An arginine on a β-strand of fatty acid-binding protein 2, from swallowtail butterflies (Papilionidae), marks the site examined here, where strand residues meet loops and helical leucines. The binder is a nanobody. All structures and outcomes below are computed, and none rests on a measured affinity.

Target sequence: MSYLGKLYSHDRDENYESYIESLGLPADKVANLKNYKPQQKLEKNGDTYTLTAVSPVGNRVASFKVGEEFDETVAEGHKAKTTYTLDGNTLTQTQKFPDGNILYTKREYFDDKLIVTLTRTNWDGTAVRYYKA

Starting nanobody: QVQLVESGGGVVQPGRSLRLSCAASGFTFRYYPMGWYRQAPGKQRELVASINDVVDKINYADSVKGRFTISRDNSKNTMYLQMNSLKPEDTAVYYCATVIMTQFDVTKYWGQGTQVTVSS

Predicted starting complex, target first:
């Protein structure tokens, strides 16, 4: 798969600030999230995938197996049951929270770009983050 | 709440060893690189060593290479710094740190620090 191991850099956003504002977070968290513009790549070793995010402030390296639900602490007070599914070039992350809210992060990988769509069950909007290779 | 708690500092003679620990809670520890920083009096805080969750990317400041070893135990949510052959110039407050990067939080978190003093 040509997109594995490729580094995608943040390019532009649609409705991303409204998505962040809708989360009801403290103002300092909102400000940091609005300025968060990482690079990212997806790698595969055997049946394990690694999704790496790189930014000036830090790195995140998350490993997972497709179709296998796991517990994760997303932030203070926000624990989710998380599953990644992969269909062709489309990786979908589903995070189910105890209050019934579900966050969806859809990553569509192309040779020259990555399109990330952010939705959730208790918000009417759709946000898109565009990345380029 | 995100918490980082350092321990293991102390006063030691040059040439001796100390082992620092950083106990972490309130986030998915295995996802995040962890770092040790130090700040000597009158100086800026500097990176000493960093480690990824899979231990395949370890970095050291030039001044500590060959003497310090960073490690982590994901089952205990703990990072360590083994400091051998300590020198007076290693005297500093040592801090552990990480940057949380999730849909809800992009924030650098620091521990309170632990004092290491190397004097004859």
């Amino acid at each position: 798969m040509s997109y594995l191991g490729k580094l995608y850099s943040h390019d532009r956003d649609e409705n991303y600030e409204s998505y962040i504002e809708s989360l009801g977070l403290p103002a300092d968290k909102v400000a940091n999230l609005k300025n968060y513009k990482p690079q990212q790549k997806l790698e595969k070793n055997g049946d394990t995938y690694t999704l790496t995010a790189v930014s000036p402030v830090g790195n995140r390296v998350a490993s997972f197996k497709v179709g296998e639900e796991f517990d994760e602490t997303v932030a203070e007070g926000h624990k989710a049951k998380t599953t990644y599914t992969l269909d062709g070039n489309t990786l979908t992350q589903t995070q189910k929270f105890p209050d019934g809210n579900i966050l969806y992060t859809k990553r569509e990988y192309f040779d020259d770009k990555l399109i990330v769509t952010l939705t959730r069950t208790n918000w009417d909007g759709t946000a898109v983050r565009y990345y380029k290779a | 709440q995100v918490q980082l708690v350092e321990s293991g500092g102390g006063v030691v003679q040059p040439g001796r060893s100390l082992r620092l620990s950083c106990a972490a809670s309130g986030f998915t520890f295995r996802y995040y690189p962890m770092g040790w920083y130090r700040q000597a009096p009158g100086k800026q805080r500097e990176l000493v060593a960093s480690i990824n969750d899979v231990v395949d990317k370890i970095n050291y400041a030039d001044s500590v290479k060959g003497r310090f070893t960073i490690s982590r135990d994901n089952s205990k949510n703990t990072m360590y710094l083994q400091m051998n052959s300590l020198k007076p110039e290693d005297t500093a407050v040592y801090y552990c740190a990480t940057v949380i990067m999730t849909q809800f939080d992009v924030t650098k978190y620091w521990g309170q620090g632990t004092q290491v003093t190397v004097s004859s």

Numbering runs sequentially along each chain. In the starting model, the binding loops CDR1 and CDR3 both meet that arginine, target Arg60. Each trial modifies the incumbent, the best design so far.

## Trial 1: Phe27Tyr

Binder Phe27, in CDR1, grazes target Thr73. Taken alone, Phe27Tyr is predicted to bind less tightly than the incumbent and is dropped. The tyrosine finds no steady partner, and binder Thr28 loses its hydrogen bond to the Thr73 backbone, suggesting that the added hydroxyl unsettles the loop.

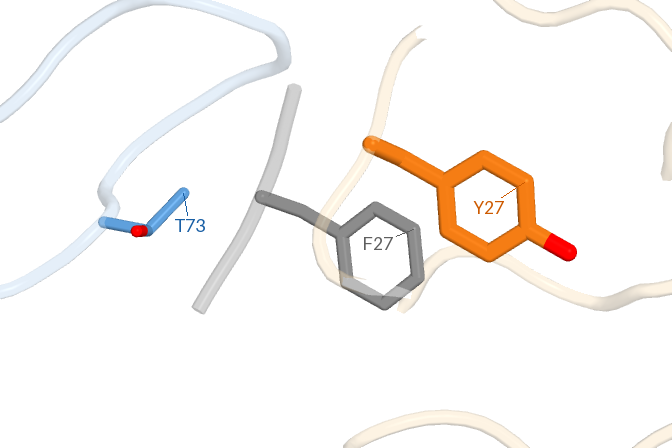
Phe27Tyr beside target Thr73, with the old side chain gray, the new one orange and the target blue. Here and below, any dashes link polar atoms that lie close in one sampled model; only those that persist from model to model count as bonds in the text.

## Trial 2: Asp53Gly and Asp105Arg

Binder Asp53 (CDR2) rests against target Val61, while Asp105 (CDR3) forms a salt bridge with target Lys29. With Asp53Gly and Asp105Arg, predicted affinity improves, and both are carried forward. Gly53 has no steady contact, whereas Arg105 meets target Ala75 and pairs with Glu76. The pose shifts, moving a backbone hydrogen bond of binder Tyr31 from target Val61 to Asn59. Neither substitution can be credited separately.

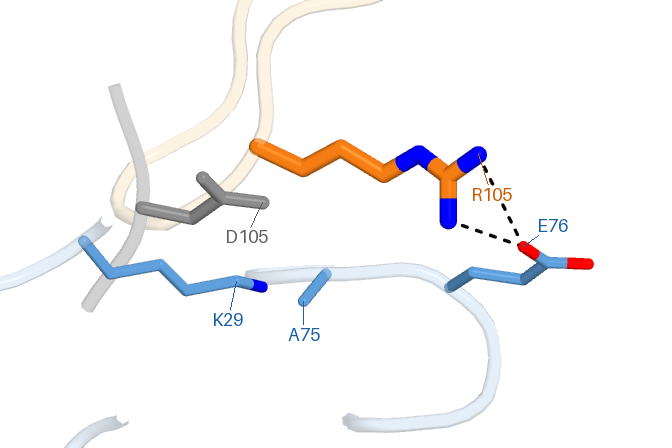
Asp105Arg with target Lys29, Ala75 and Glu76.

## Trial 3: Pro33Leu

Binder Pro33, in CDR1, lies against target Asn59. When Pro33Leu is introduced, modelled binding improves, and the variant becomes the incumbent. Leucine settles against target Gly58, as does binder Val99. A flexible aliphatic group probably suits the backbone that glycine leaves exposed.

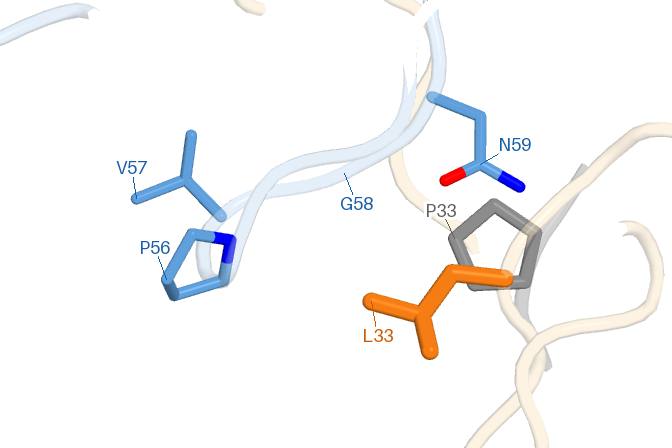
Pro33Leu with target Pro56 through Asn59.

## Trial 4: Leu33Trp

Here Leu33Trp replaces the binder leucine covering target Gly58. Predicted binding is diminished, so leucine stays. Tryptophan only brushes target Asn59, and its rigid rings may be unable to follow leucine onto the strand.

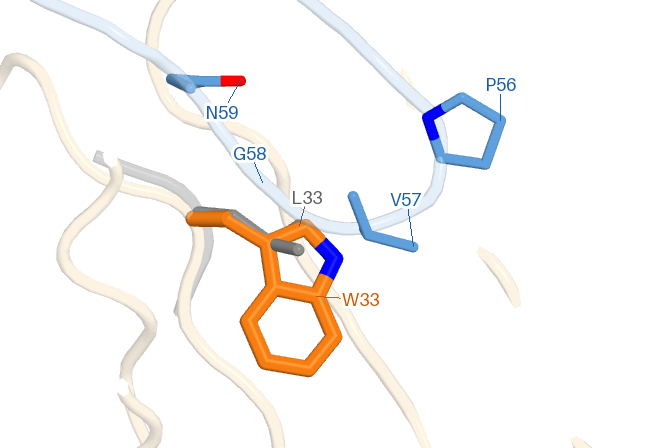
Leu33Trp near target Gly58 and Asn59.

## Trial 5: Leu33His

Leu33His puts a smaller, polar ring in place of the same binder contact with target Gly58. The variant is predicted to engage the target far less strongly than the incumbent. Histidine likewise loses Gly58 and grazes Asn59. The contacts do not explain why it costs more than tryptophan.

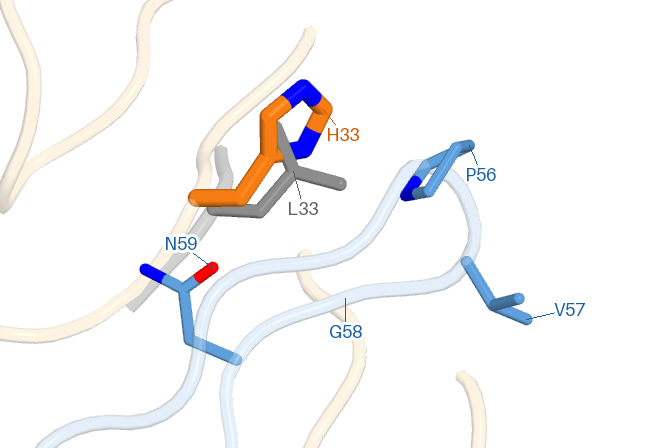
Leu33His near target Gly58 and Asn59.

## Trial 6: Tyr32Trp

Binder Tyr32, in CDR1, leans on target Val61. On its own, Tyr32Trp is expected to bind far less tightly than the incumbent. Tryptophan keeps Val61 and adds target Asn59, but binder Phe104 loses its backbone hydrogen bond to target Lys29. The extra bulk may disturb how CDR3 sits.

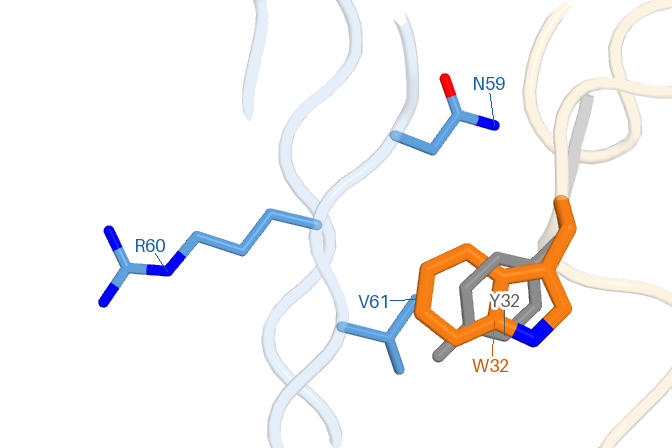
Tyr32Trp with target Asn59, Arg60 and Val61.

## Trial 7: Phe104Tyr

Binder Phe104, in CDR3, nestles among target Leu23, Leu25, Leu33 and Val74. With Phe104Tyr, computed affinity improves, and the substitution is kept. Tyrosine preserves these contacts and the backbone pairing with Val74, while packing against target Lys29 replaces a hydrogen bond to it. The hydrophobic patch apparently accommodates either ring, but no specific bond by the hydroxyl explains the gain.

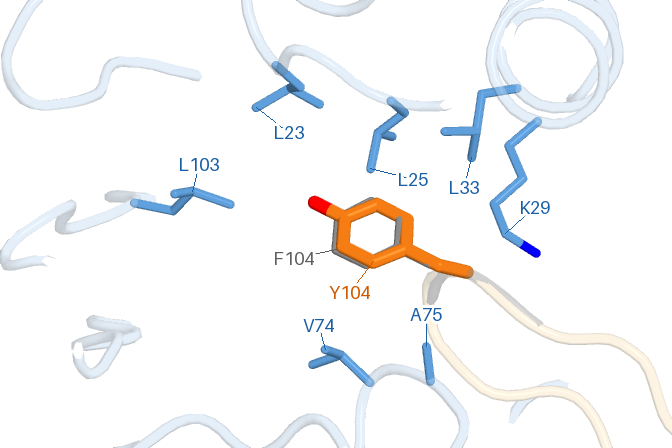
Phe104Tyr among target Leu23, Leu25, Lys29, Leu33 and Val74.

## Trial 8: Arg30Lys and Val54Phe

Binder Arg30 (CDR1) skims target Glu43, and binder Val54 (CDR2) touches target Lys41, Thr52 and Val54. When Arg30Lys and Val54Phe enter together, predicted binding declines sharply, and neither is kept. Lys30 has no steady partner. Phe54 retains the packing but loses a backbone hydrogen bond to Lys41, and binder Val55 leaves target Leu7. Crowding by the ring, lysine's shorter reach, or both could be responsible.

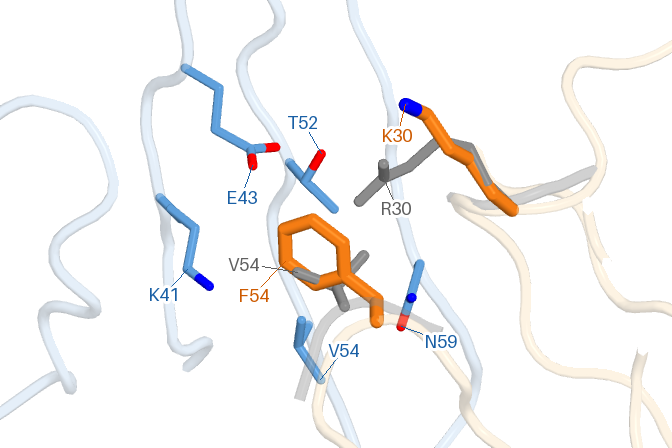
Val54Phe and Arg30Lys with target Lys41, Glu43, Thr52 and Val54.

## Trial 9: Asn52Gln

Here Asn52Gln lengthens a CDR2 side chain that hydrogen-bonds to target Asn59. Modelled binding is enhanced, giving a new incumbent. Glutamine keeps the bond and reaches target Val54, which binder Val54 releases. Elsewhere, binder Arg30 gains a salt bridge with target Glu43, and binder Tyr32 and Met101 meet target Asn59 and Tyr36, respectively. The extra methylene seems to add packing without sacrificing the amide's partner.

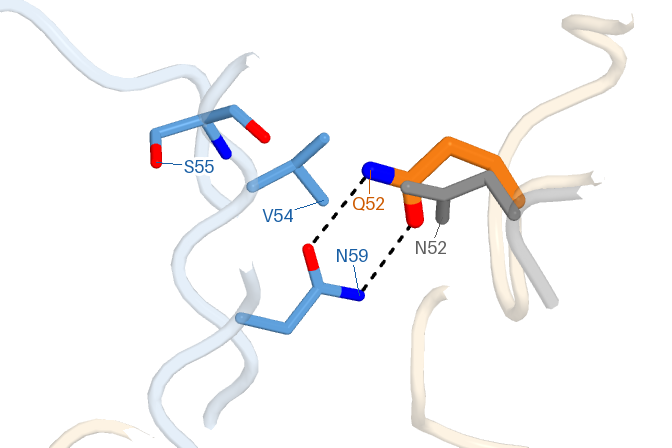
Asn52Gln with target Val54, Ser55 and Asn59.

## Trial 10: Gln103Ser

Binder Gln103, in CDR3, hydrogen-bonds to target Arg60 and Gln95 and touches Val74. The Gln103Ser variant is computed to engage the target far less strongly than the incumbent. Serine makes backbone bonds to Arg60 and Val74 but appears too short to replace the side-chain bonds. Binder Tyr104 also loses target Leu23.

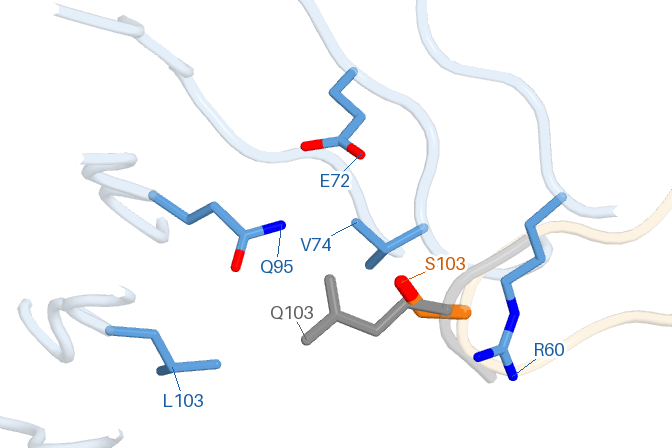
Gln103Ser with target Arg60, Val74 and Gln95.

## Trial 11: Met101Leu

Binder Met101, in CDR3, spans target Tyr36 and Gly58 through Arg60, pairing backbones with Asn59. Taken alone, Met101Leu is predicted to bind about as tightly as the incumbent, which stands. Leucine trades Tyr36 for target Val57 and keeps the rest, suggesting that either hydrophobic chain supports the backbone pairing.

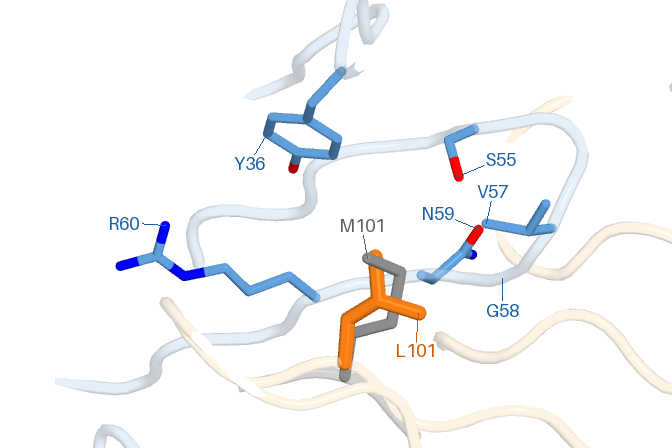
Met101Leu with target Tyr36 and Val57 through Arg60.

## Trial 12: Tyr32Lys and Arg105His

Binder Tyr32 contacts target Asn59 and Val61, and binder Arg105 rests on target Glu76. With Tyr32Lys and Arg105His, predicted affinity worsens greatly, and both are discarded. The variant cannot be placed reliably on the target, so contacts cannot explain the loss or assign it to either substitution.

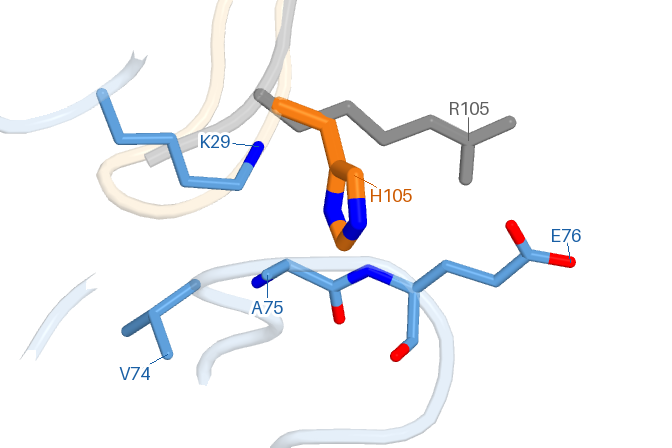
Arg105His, with the variant laid onto the earlier design's pose, near target Lys29 and Glu76.

## Trial 13: Gln103Trp

Binder Gln103 links target Arg60 and Gln95 through its amide. When Gln103Trp is introduced, computed binding falls steeply. Tryptophan reaches target Leu33 and Val74 and bonds to Arg60 through the backbone, while binder Thr102 loses its hydrogen bond to Val74. Hydrophobic contact seems a poor exchange for the amide's bonds.

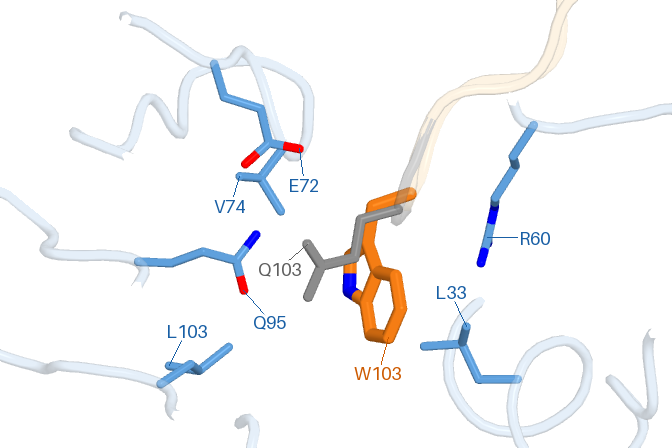
Gln103Trp with target Leu33, Arg60, Val74 and Gln95.

## Trial 14: Gln52Tyr

Here Gln52Tyr replaces the binder glutamine that touches target Val54 and bonds to Asn59. Predicted binding is greatly diminished. Tyrosine lies along target Val54, Ser55 and Pro56 without the Asn59 bond. Binder Arg30 loses its salt bridge and binder Val55 its packing, so the ring probably displaces nearby contacts as well.

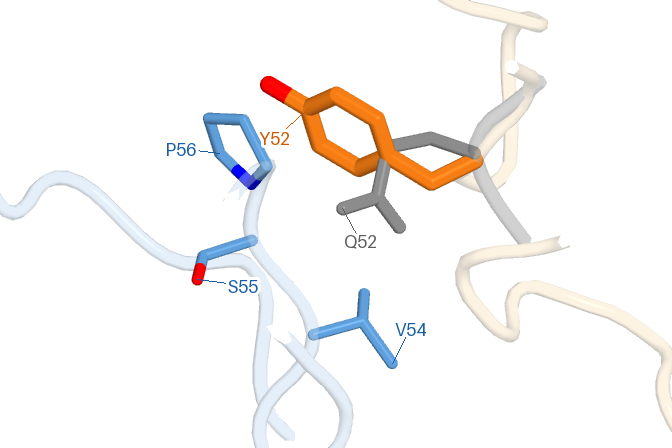
Gln52Tyr, with the old binder laid onto the new pose, beside target Val54, Ser55 and Pro56.

## Trial 15: Arg105Asp

Arg105Asp restores the starting residue where binder arginine touches target Glu76. The variant is expected to engage the target about as strongly as the incumbent, so arginine stays. Aspartate regains the salt bridge with target Lys29 and bonds to the Glu76 backbone, while binder Arg30 loses its bridge. Either charge apparently finds a partner. This hints that Asp53Gly mattered in trial 2, although the background has since changed.

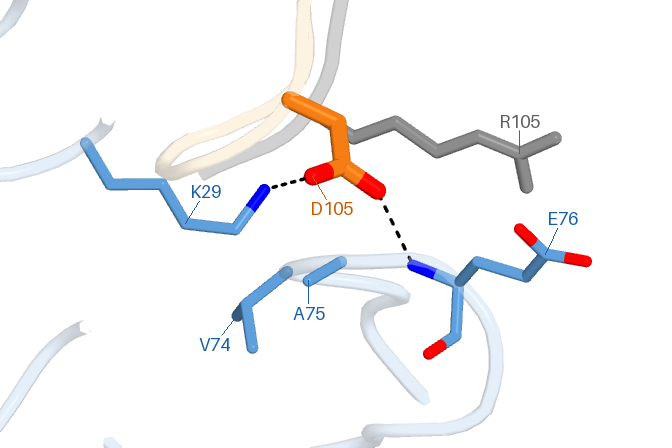
Arg105Asp with target Lys29, Ala75 and Glu76.

## Trial 16: Tyr31Arg

Binder Tyr31, in CDR1, covers target Thr50 and Val61 and makes a backbone bond to Asn59. By itself, Tyr31Arg is predicted to bind less tightly than the incumbent. Arginine keeps Val61 and Asn59 but loses Thr50. The pose shifts, and binder Val54 loses its bond to target Lys41 and its contact with Thr52. The aromatic ring may help hold the nanobody's orientation.

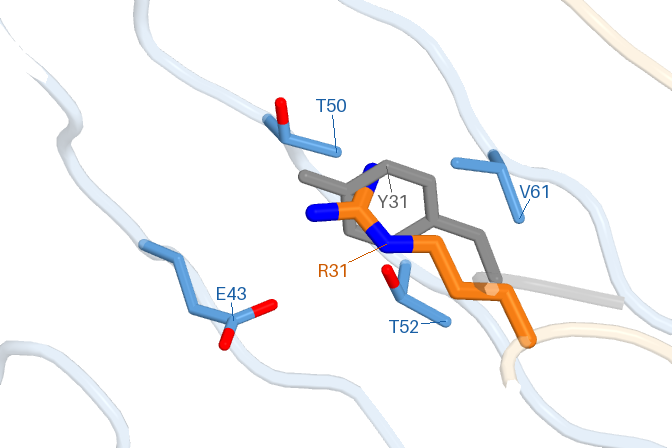
Tyr31Arg with target Glu43, Thr50, Thr52 and Val61.

## Trial 17: Gln103Arg

Gln103Arg replaces the binder's neutral partner for target Arg60 and Gln95 with a cation. Computed affinity worsens markedly. Arginine still touches target Val74, but it loses the hydrogen bonds and brings its charge close to Arg60. Repulsion probably compounds the loss of the amide, a loss shared with serine and tryptophan.

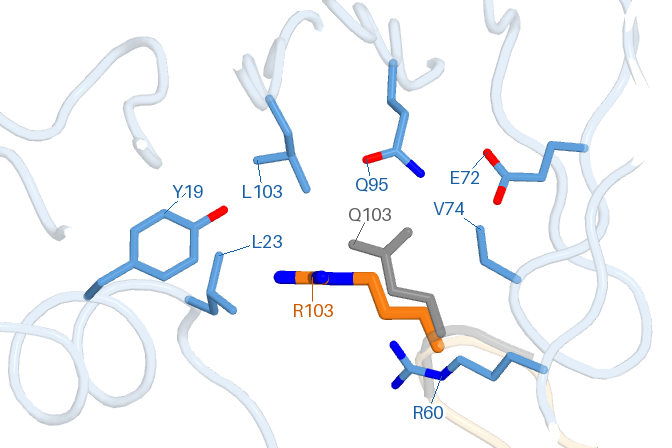
Gln103Arg with target Arg60, Val74 and Gln95.

## The resulting design

The best design emerges from trial 9 and carries Pro33Leu, Asn52Gln, Asp53Gly, Phe104Tyr and Asp105Arg. Its interface is confidently modelled, and its predicted binding is far better than that of the starting nanobody.

Final sequence: QVQLVESGGGVVQPGRSLRLSCAASGFTFRYYLMGWYRQAPGKQRELVASIQGVVDKINYADSVKGRFTISRDNSKNTMYLQMNSLKPEDTAVYYCATVIMTQYRVTKYWGQGTQVTVSS

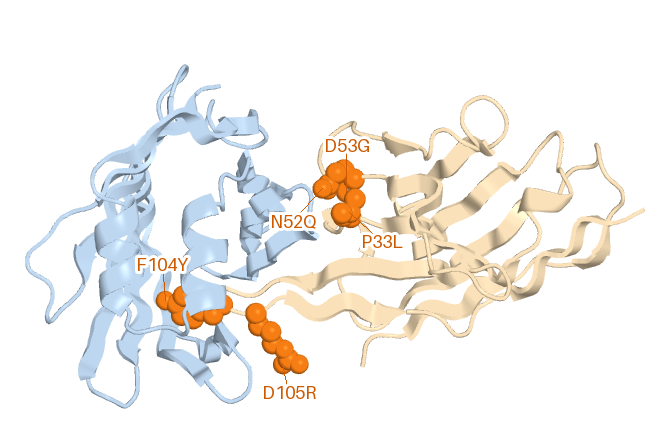
The final complex, with the target pale blue, the binder pale orange and side chains that differ from the start as orange spheres.

## What the predictions favor

In CDR3, the predictions favor glutamine at binder position 103 to bond with target Arg60 and Gln95, and tyrosine over phenylalanine at 104 against the target's leucines and Val74. Position 101 accepts methionine or leucine, with its backbone paired to target Asn59, and 105 accepts arginine or aspartate.

Along the target strands, they favor glutamine at binder position 52 for target Asn59, leucine at 33 over target Gly58, and tyrosines at 31 and 32 around target Val61. Binder Gly53, Arg30 and Val54 belong to the preferred design, though none is tested alone.

The models argue against short, bulky or positively charged replacements at binder position 103, aromatic rings at 33 or 52, tryptophan at 32, arginine at 31 and tyrosine at 27. Above all, they disfavor giving up the amide hydrogen bonds at 52 and 103, even for new packing.